Scientist: The surface this nanobody covers is mostly helical, with many glutamates beside a patch of hydrophobic side chains. It belongs to a KfrA N-terminal DNA-binding domain-containing protein from Hymenobacter.

The target sequence is: MEQNTNEPTEFQQILQRLGTGNTVVRDTIALLAERGLKVSRSAMYQALDGRSNRRELIEAFLETAEAEFERRRQVRERAARLINNA

The starting nanobody, numbered sequentially, is: QVQLVESGGGVVQAGGSLRLSCAASGSISNVLRLAWYRQAPGNVRRLVAAIYVILEFINYEDSVRGRFTISRDNAENTVSLQMNSLKPEDTAIYYCNVRGFYGRTGNVSESWGQGTQVTVSS

Co-folded model of the target and the binder:
């Protein structure tokens, strides 16, 4: 059995790509609460670290991360349009 | 507007294989996510596999990891699900799902296929 002693999970890699100061974990917790599931930050990080097997937490995290990257893309496109308008 | 047409469902013995295919009938200008869901009798529809395009990430339900492979063909605007080592618990209606943006507004929209039955007999 191969042991992974220090490699970040795929979900931790997504957090790294989002950068420091991102709000995605917070926003994921808010999304889950809107859906009727109260989840602590600790429970979220346990799932993202691979220490728990809670698919609903992972799915909500991926949805929230996807939305944030798309928001960043739209901001860049809007800025480009403003720069190009005479 | 995307319309999705699924194919490849059917009846198969346990241990067998099926390949599901989902063809988009129209152009997708922005694709965020391509996915397969399934719904067994008496259960809610649940994610089986998804390609998160911007994230460059593929997520699988734990019970299918290593047995199922989701893939897409950008030239043909299709998404497929190769299902190997099928088990009776994989019996469900399988749905293709595409999430994308339409037009300049960037509104998120989802499209669903009609569903295709997969039945795995012991």
């Amino acid at each position: 059995m191969e042991q992974n002693t220090n490699e970040p999970t795929e979900f931790q890699q997504i957090l790294q790509r989002l950068g420091t100061g991102n709000t995605v974990v917070r926003d994921t917790i808010a999304l889950l609460a809107e859906r009727g599931l109260k989840v602590s930050r600790s429970a979220m990080y346990q799932a993202l670290d691979g220490r728990s097997n809670r698919r609903e937490l992972i799915e909500a995290f991926l949805e929230t991360a996807e939305a944030e990257f798309e928001r960043r893309r739209q901001v860049r496109e809007r800025a480009a349009r403003l720069i190009n308008n005479a | 507007q995307v319309q999705l047409v699924e194919s490849g469902g059917g009846v198969v013995q346990a241990g067998g294989s099926l390949r599901l295919s989902c063809a988009a009938s129209g152009s997708i200008s922005n694709v965020l996510r391509l996915a397969w869901y399934r719904q067994a009798p008496g259960n809610v529809r649940r994610l089986v596999a998804a390609i998160y395009v911007i994230l460059e990430f593929i997520n699988y339900e734990d019970s299918v990891r290593g047995r199922f492979t989701i893939s897409r063909d950008n030239a043909e605007n299709t998404v497929s699900l190769q299902m190997n080592s099928l088990k009776p618990e994989d019996t469900a209606i399988y749905y293709c799902n595409v999430r994308g943006f339409y037009g300049r507004t960037g509104n998120v929209s989802e499209s669903w296929g009609q569903g295709t039955q997969v039945t795995v007999s012991s």

Colleague: All structures and mutation effects here are inferred from computed models of the complex, not measured.

Scientist: The first step changes the binder's L to N at position 32 and N to S at 59. What does that do to affinity?

Colleague: It raises predicted affinity, and both carry forward. The starting design has no reliable placement. Now N32 in CDR1 rests against target E66, and S59 in CDR2 hydrogen-bonds to target R55. Small polar residues plausibly suit these charged neighbors, though either could be responsible.

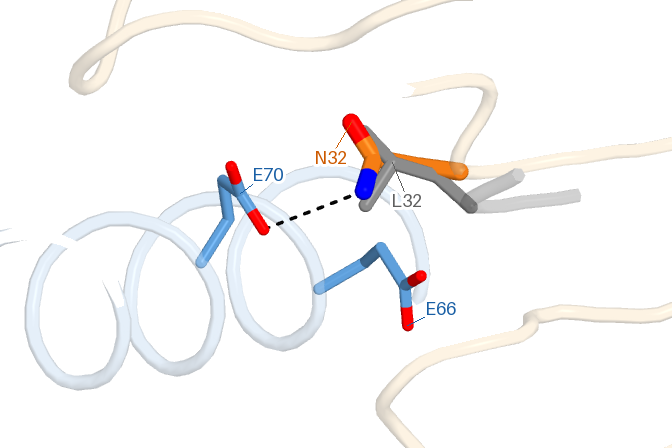
L to N at 32 near target E66 and E70, with the old side chain gray, the new orange and the target's residues blue. Dashes in these pictures mark polar contacts in a single prediction; the description keeps to bonds found in a majority of the models.

Scientist: Are I to P at 54, R to K at 99 and F to Y at 101 neutral together?

Colleague: No, they are predicted to be very detrimental, leaving the placement uncertain. Beforehand, binder I54 touches target E66 and F69, with a backbone hydrogen bond to E66. In CDR3, R99 forms a salt bridge with target E63, and F101 lies against E66 and A67. Proline lacks a backbone NH, making it a suspect, but only one of three.

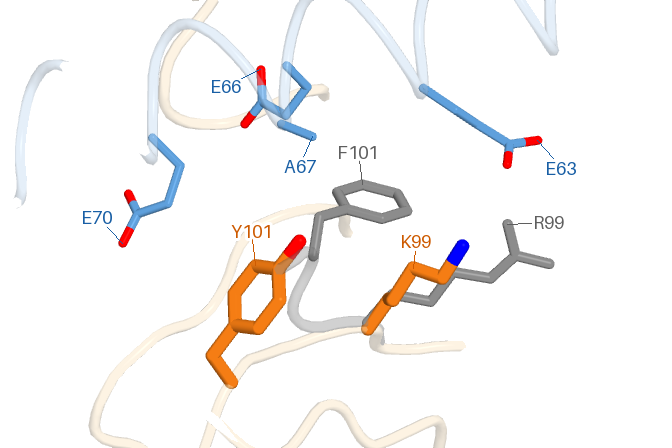
F to Y at 101 and R to K at 99, laid onto the earlier pose, with target E63, E66 and A67.

Scientist: Gain, loss or no change from I to F at 54 with F to M at 57?

Colleague: A large predicted loss, with no dependable binding mode. The original F57, in CDR2, nestles against target E10, F11 and L62. Methionine may fit there poorly, or a ring may crowd position 54.

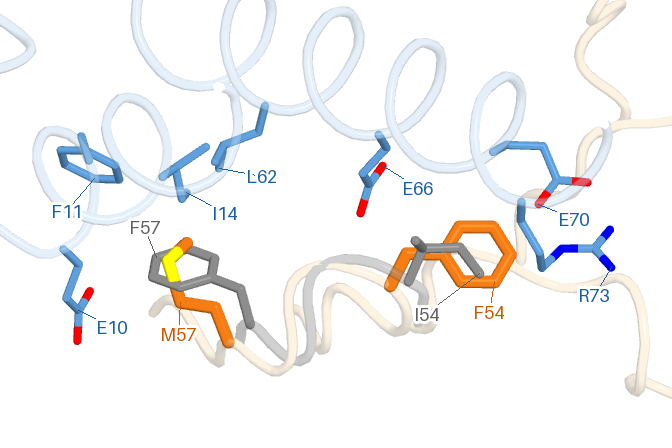
I to F at 54 and F to M at 57, with target F11, L62 and E66.

Scientist: Do F to H at 57 and R to W at 104 compromise binding relative to the best design so far?

Colleague: Yes, predicted binding weakens and the pose becomes doubtful. Binder R104 has no consistent contact to lose, so I suspect histidine is too polar for target F11 and L62, without ruling out the tryptophan.

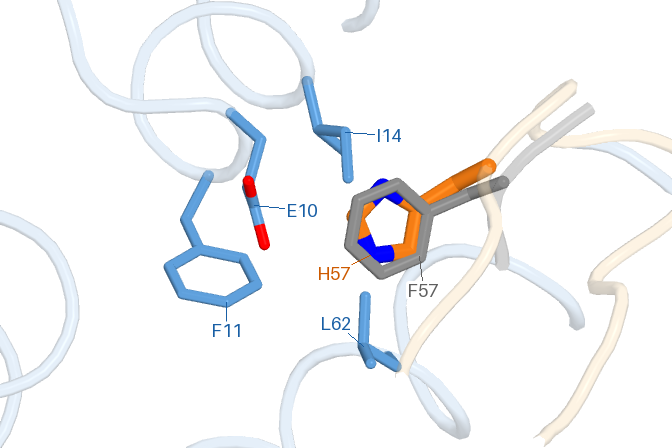
F to H at 57, with target E10, F11, I14 and L62.

Scientist: What do N to L at 32, S to N at 59 and F to L at 101 do to affinity?

Colleague: They lower predicted affinity sharply, and the complex is no longer well defined. This undoes the first step, which made the contacts with target E66 and R55, and also removes the ring beside A67. The reversals alone might explain it.

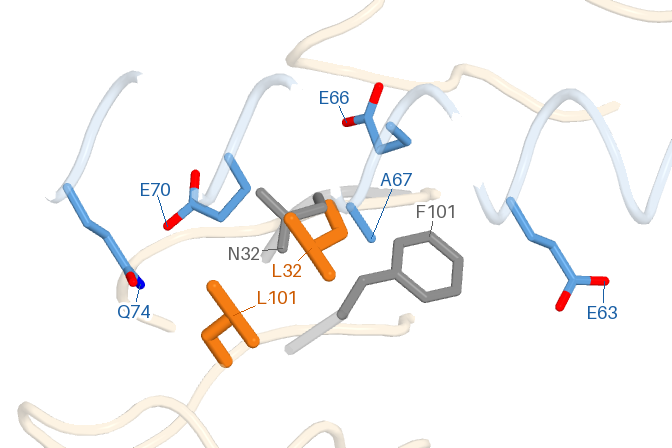
F to L at 101 and N to L at 32, laid onto the earlier pose, with target E66 and A67.

Scientist: Is F to Y at 57 with S to W at 59 a neutral step?

Colleague: No, predicted binding is much worse, without a trustworthy placement. Tyrosine brings a hydroxyl toward target F11 and L62, while tryptophan replaces the small serine bonded to R55. Either could disrupt the fit.

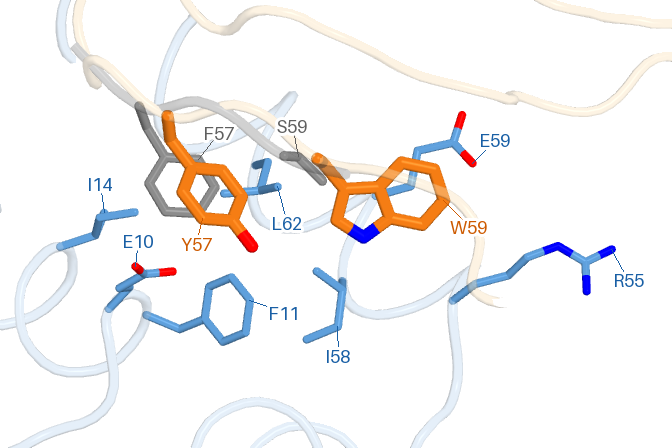
F to Y at 57 and S to W at 59, with target F11, R55 and L62.

Scientist: Gain, loss or no change from F to K at 57 alone?

Colleague: A large predicted loss, and the pose is unresolved. Lysine might seem suited to target E10, but the patch around F11 and L62 apparently prefers a hydrophobic ring to a charge.

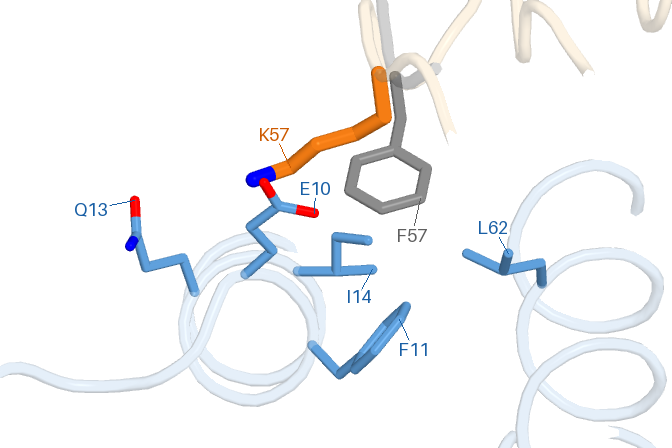
F to K at 57, with target E10, F11 and L62.

Scientist: Do Y to Q at 52, I to V at 54 and G to E at 106 compromise binding?

Colleague: Yes, severely in the prediction, with no clear docking position. The step removes Y52's ring from target L62 and E66 and shortens the side chain beside F69. It also adds negative charge, where G106 scarcely grazes the target, to a binder facing an acidic surface. These effects can't be separated.

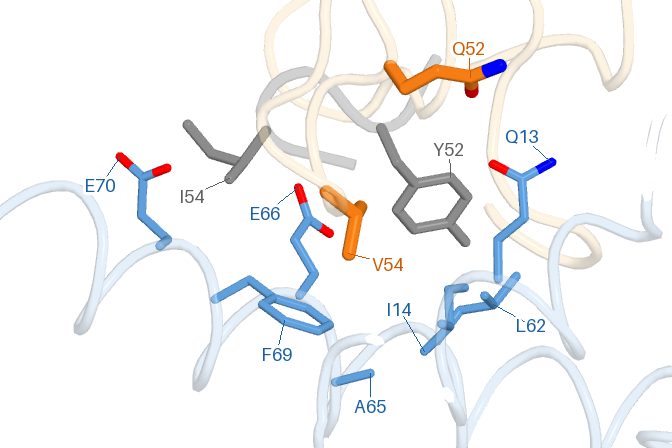
I to V at 54 and Y to Q at 52, with target L62, E66 and F69.

Scientist: What do N to I at 30, Y to D at 52 and Y to T at 102 do to affinity?

Colleague: Predicted affinity falls steeply and the arrangement becomes unreliable. Of the original residues, only Y52 makes steady contact. Swapping its ring for a carboxylate beside target E66 seems the likeliest cause.

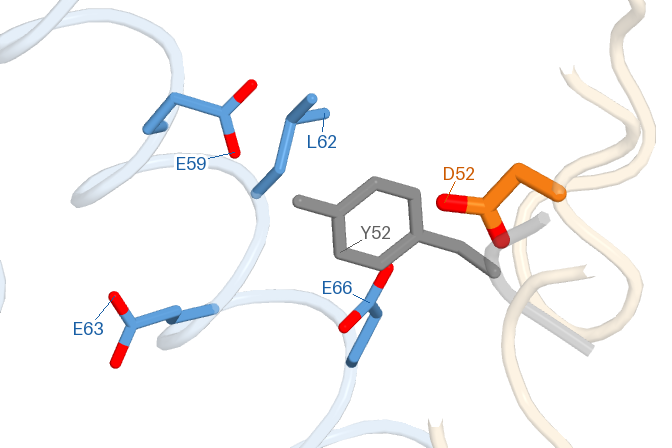
Y to D at 52, with target E59, L62, E63 and E66.

Scientist: Are L to F at 55 and R to L at 99 neutral?

Colleague: No, they are predicted to be highly detrimental, and the binder finds no convincing position. Its L55 sits among target I14, L62, A65, E66 and F69, with backbone hydrogen bonds to R17 and E66. Phenylalanine may overfill that pocket, although the salt bridge from 99 disappears too.

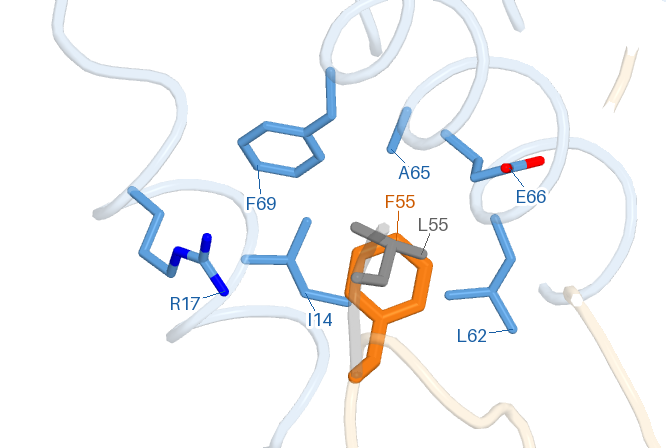
L to F at 55, with target I14, R17, L62, A65, E66 and F69.

Scientist: Gain, loss or no change from I to L at 54, G to R at 103 and N to R at 107?

Colleague: A large predicted gain, and all three carry forward. L54 keeps isoleucine's contacts, reaches target E70 and adds a backbone hydrogen bond to R17. Binder R107 makes no steady contact, and R103 lies near the like charge of target R81. Leucine's shape may fit better, but the added positive charge could also help on this acidic surface.

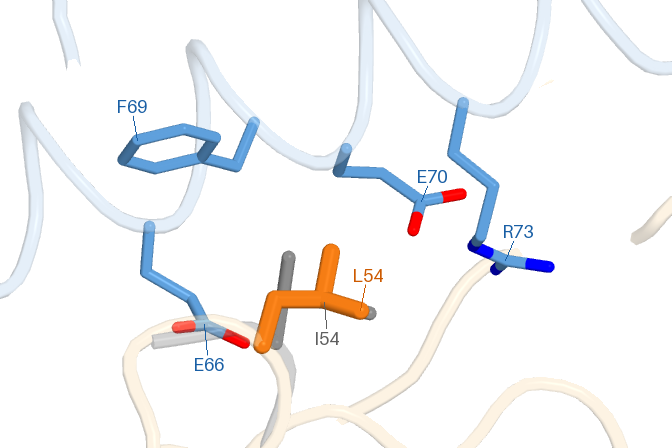
I to L at 54, with target E66, F69, E70 and R73.

Scientist: Does V to T at 53 compromise binding?

Colleague: No, predicted binding roughly matches the best design so far, which keeps its valine. Both residues hydrogen-bond to target E66 through the backbone, which probably explains the tolerance. Binder R103 also leaves the vicinity of target R81, with no evident benefit.

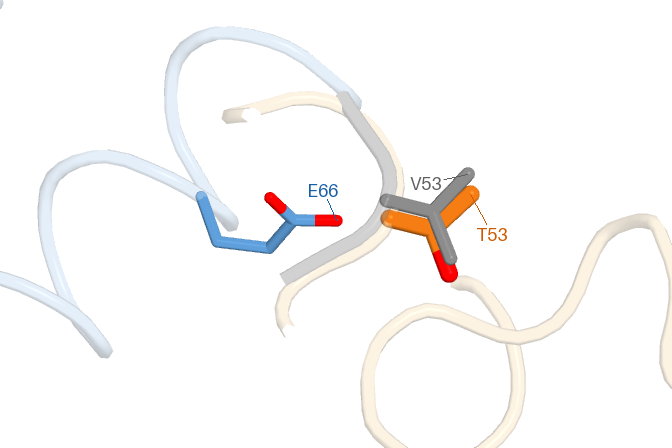
V to T at 53, with target E66.

Scientist: What does Y to S at 52 do to affinity?

Colleague: It greatly lowers predicted affinity, leaving the pose in doubt. In the best design so far, Y52 hydrogen-bonds to target E59 and lies across L62, E63 and E66. Serine keeps a hydroxyl but presumably lacks the ring's reach and surface.

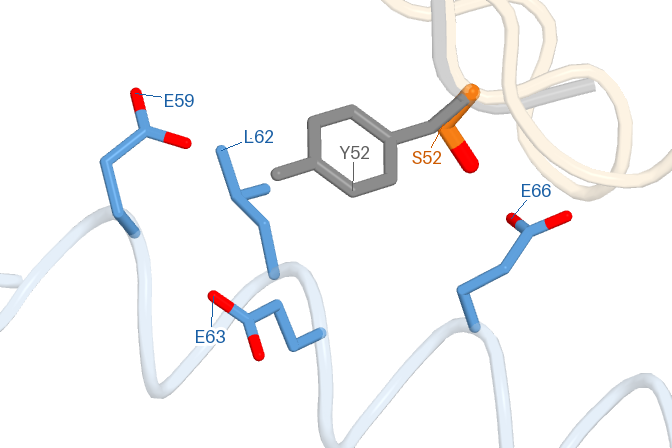
Y to S at 52, laid onto the earlier pose, with target E59, L62, E63 and E66.

Scientist: Is F to L at 57 neutral?

Colleague: No, it is predicted to be detrimental. Leucine still touches target E10 and L62 but loses F11, and binder Y52 loses contact with E63. Hydrophobicity alone seems insufficient without phenylalanine's size and shape.

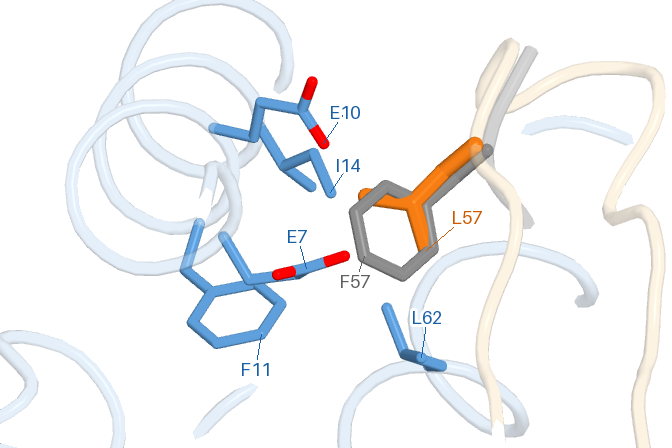
F to L at 57, with target E10, F11 and L62.

Scientist: Gain, loss or no change from N to Q at 30, N to R at 32 and Y to K at 52?

Colleague: A large predicted loss, with no settled placement. Binder N30 only brushes target R73, whereas N32 and Y52 both lie against E66. Positive charges might seem apt there, but losing the tyrosine could account for the whole drop.

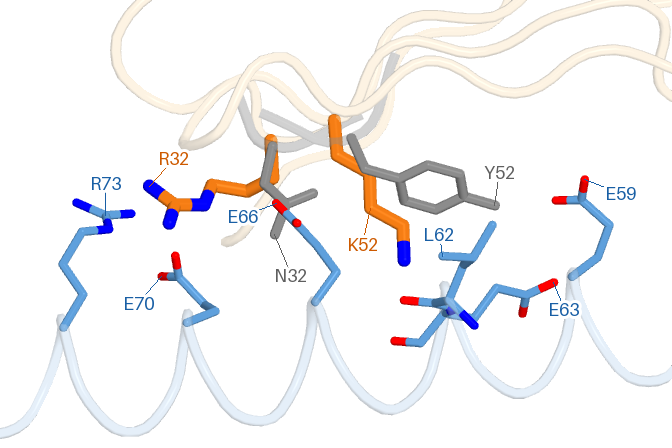
Y to K at 52 and N to R at 32, laid onto the earlier pose, with target E59, L62, E63 and E66.

Scientist: Does R to A at 99 compromise binding?

Colleague: No, it's a predicted improvement and is kept. The salt bridge with target E63 goes, and alanine makes no steady contact. Binder Y52 and S59 lose hydrogen bonds to target E59, and Y52 leaves E63. However, binder N32 now reaches target E70, L54 reaches R73 and F101 reaches E63. Removing a long side chain may let the loops settle better.

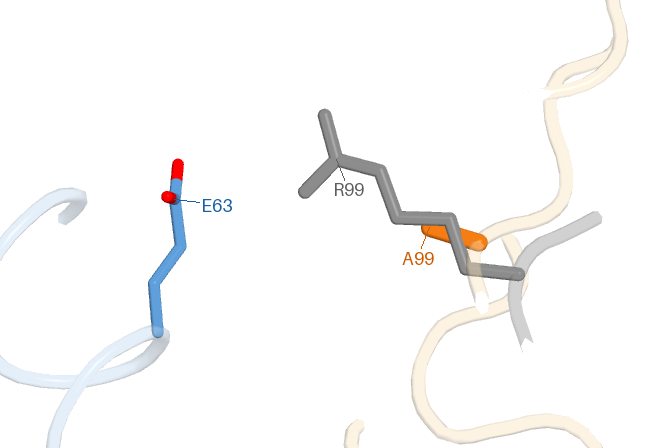
R to A at 99, with target E63.

Scientist: Which design is best overall?

Colleague: This one, carrying N32, L54, S59, A99, R103 and R107. It is predicted to bind far better than the start, with a confidently modelled interface.

Its sequence is: QVQLVESGGGVVQAGGSLRLSCAASGSISNVNRLAWYRQAPGNVRRLVAAIYVLLEFISYEDSVRGRFTISRDNAENTVSLQMNSLKPEDTAIYYCNVAGFYRRTGRVSESWGQGTQVTVSS

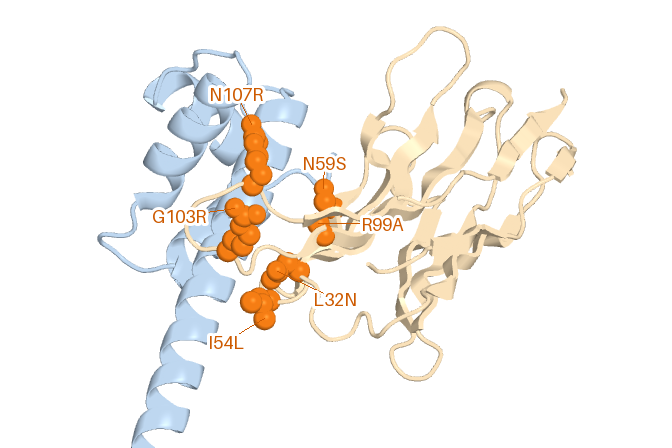
The final complex, with the target pale blue, the binder pale orange and side chains that differ from the start as orange spheres.

Scientist: So what does this target want from a binder?

Colleague: The predictions favor a hydrophobic CDR2: tyrosine at 52 against target L62 and E66, leucine at 54 beside F69, leucine at 55 in the pocket by I14 and A65, and phenylalanine at 57 against F11. The backbone at 53 to 55 hydrogen-bonds to target E66, and at 54 and 55 to R17.

Around that core, binder N32 hydrogen-bonds to target E66 and E70, S59 to R55 and D62 to N53. Binder R33 pairs with target E63, while F101 and Y102 lie along the same helix. Alanine is favored over arginine at 99, despite the lost salt bridge.

The clearest things to avoid are giving up the rings at 52 and 57, or trading them for charges just because glutamates are nearby. Proline at 54 and extra bulk at 54, 55 or 59 also look risky, though that evidence comes only from combined mutations.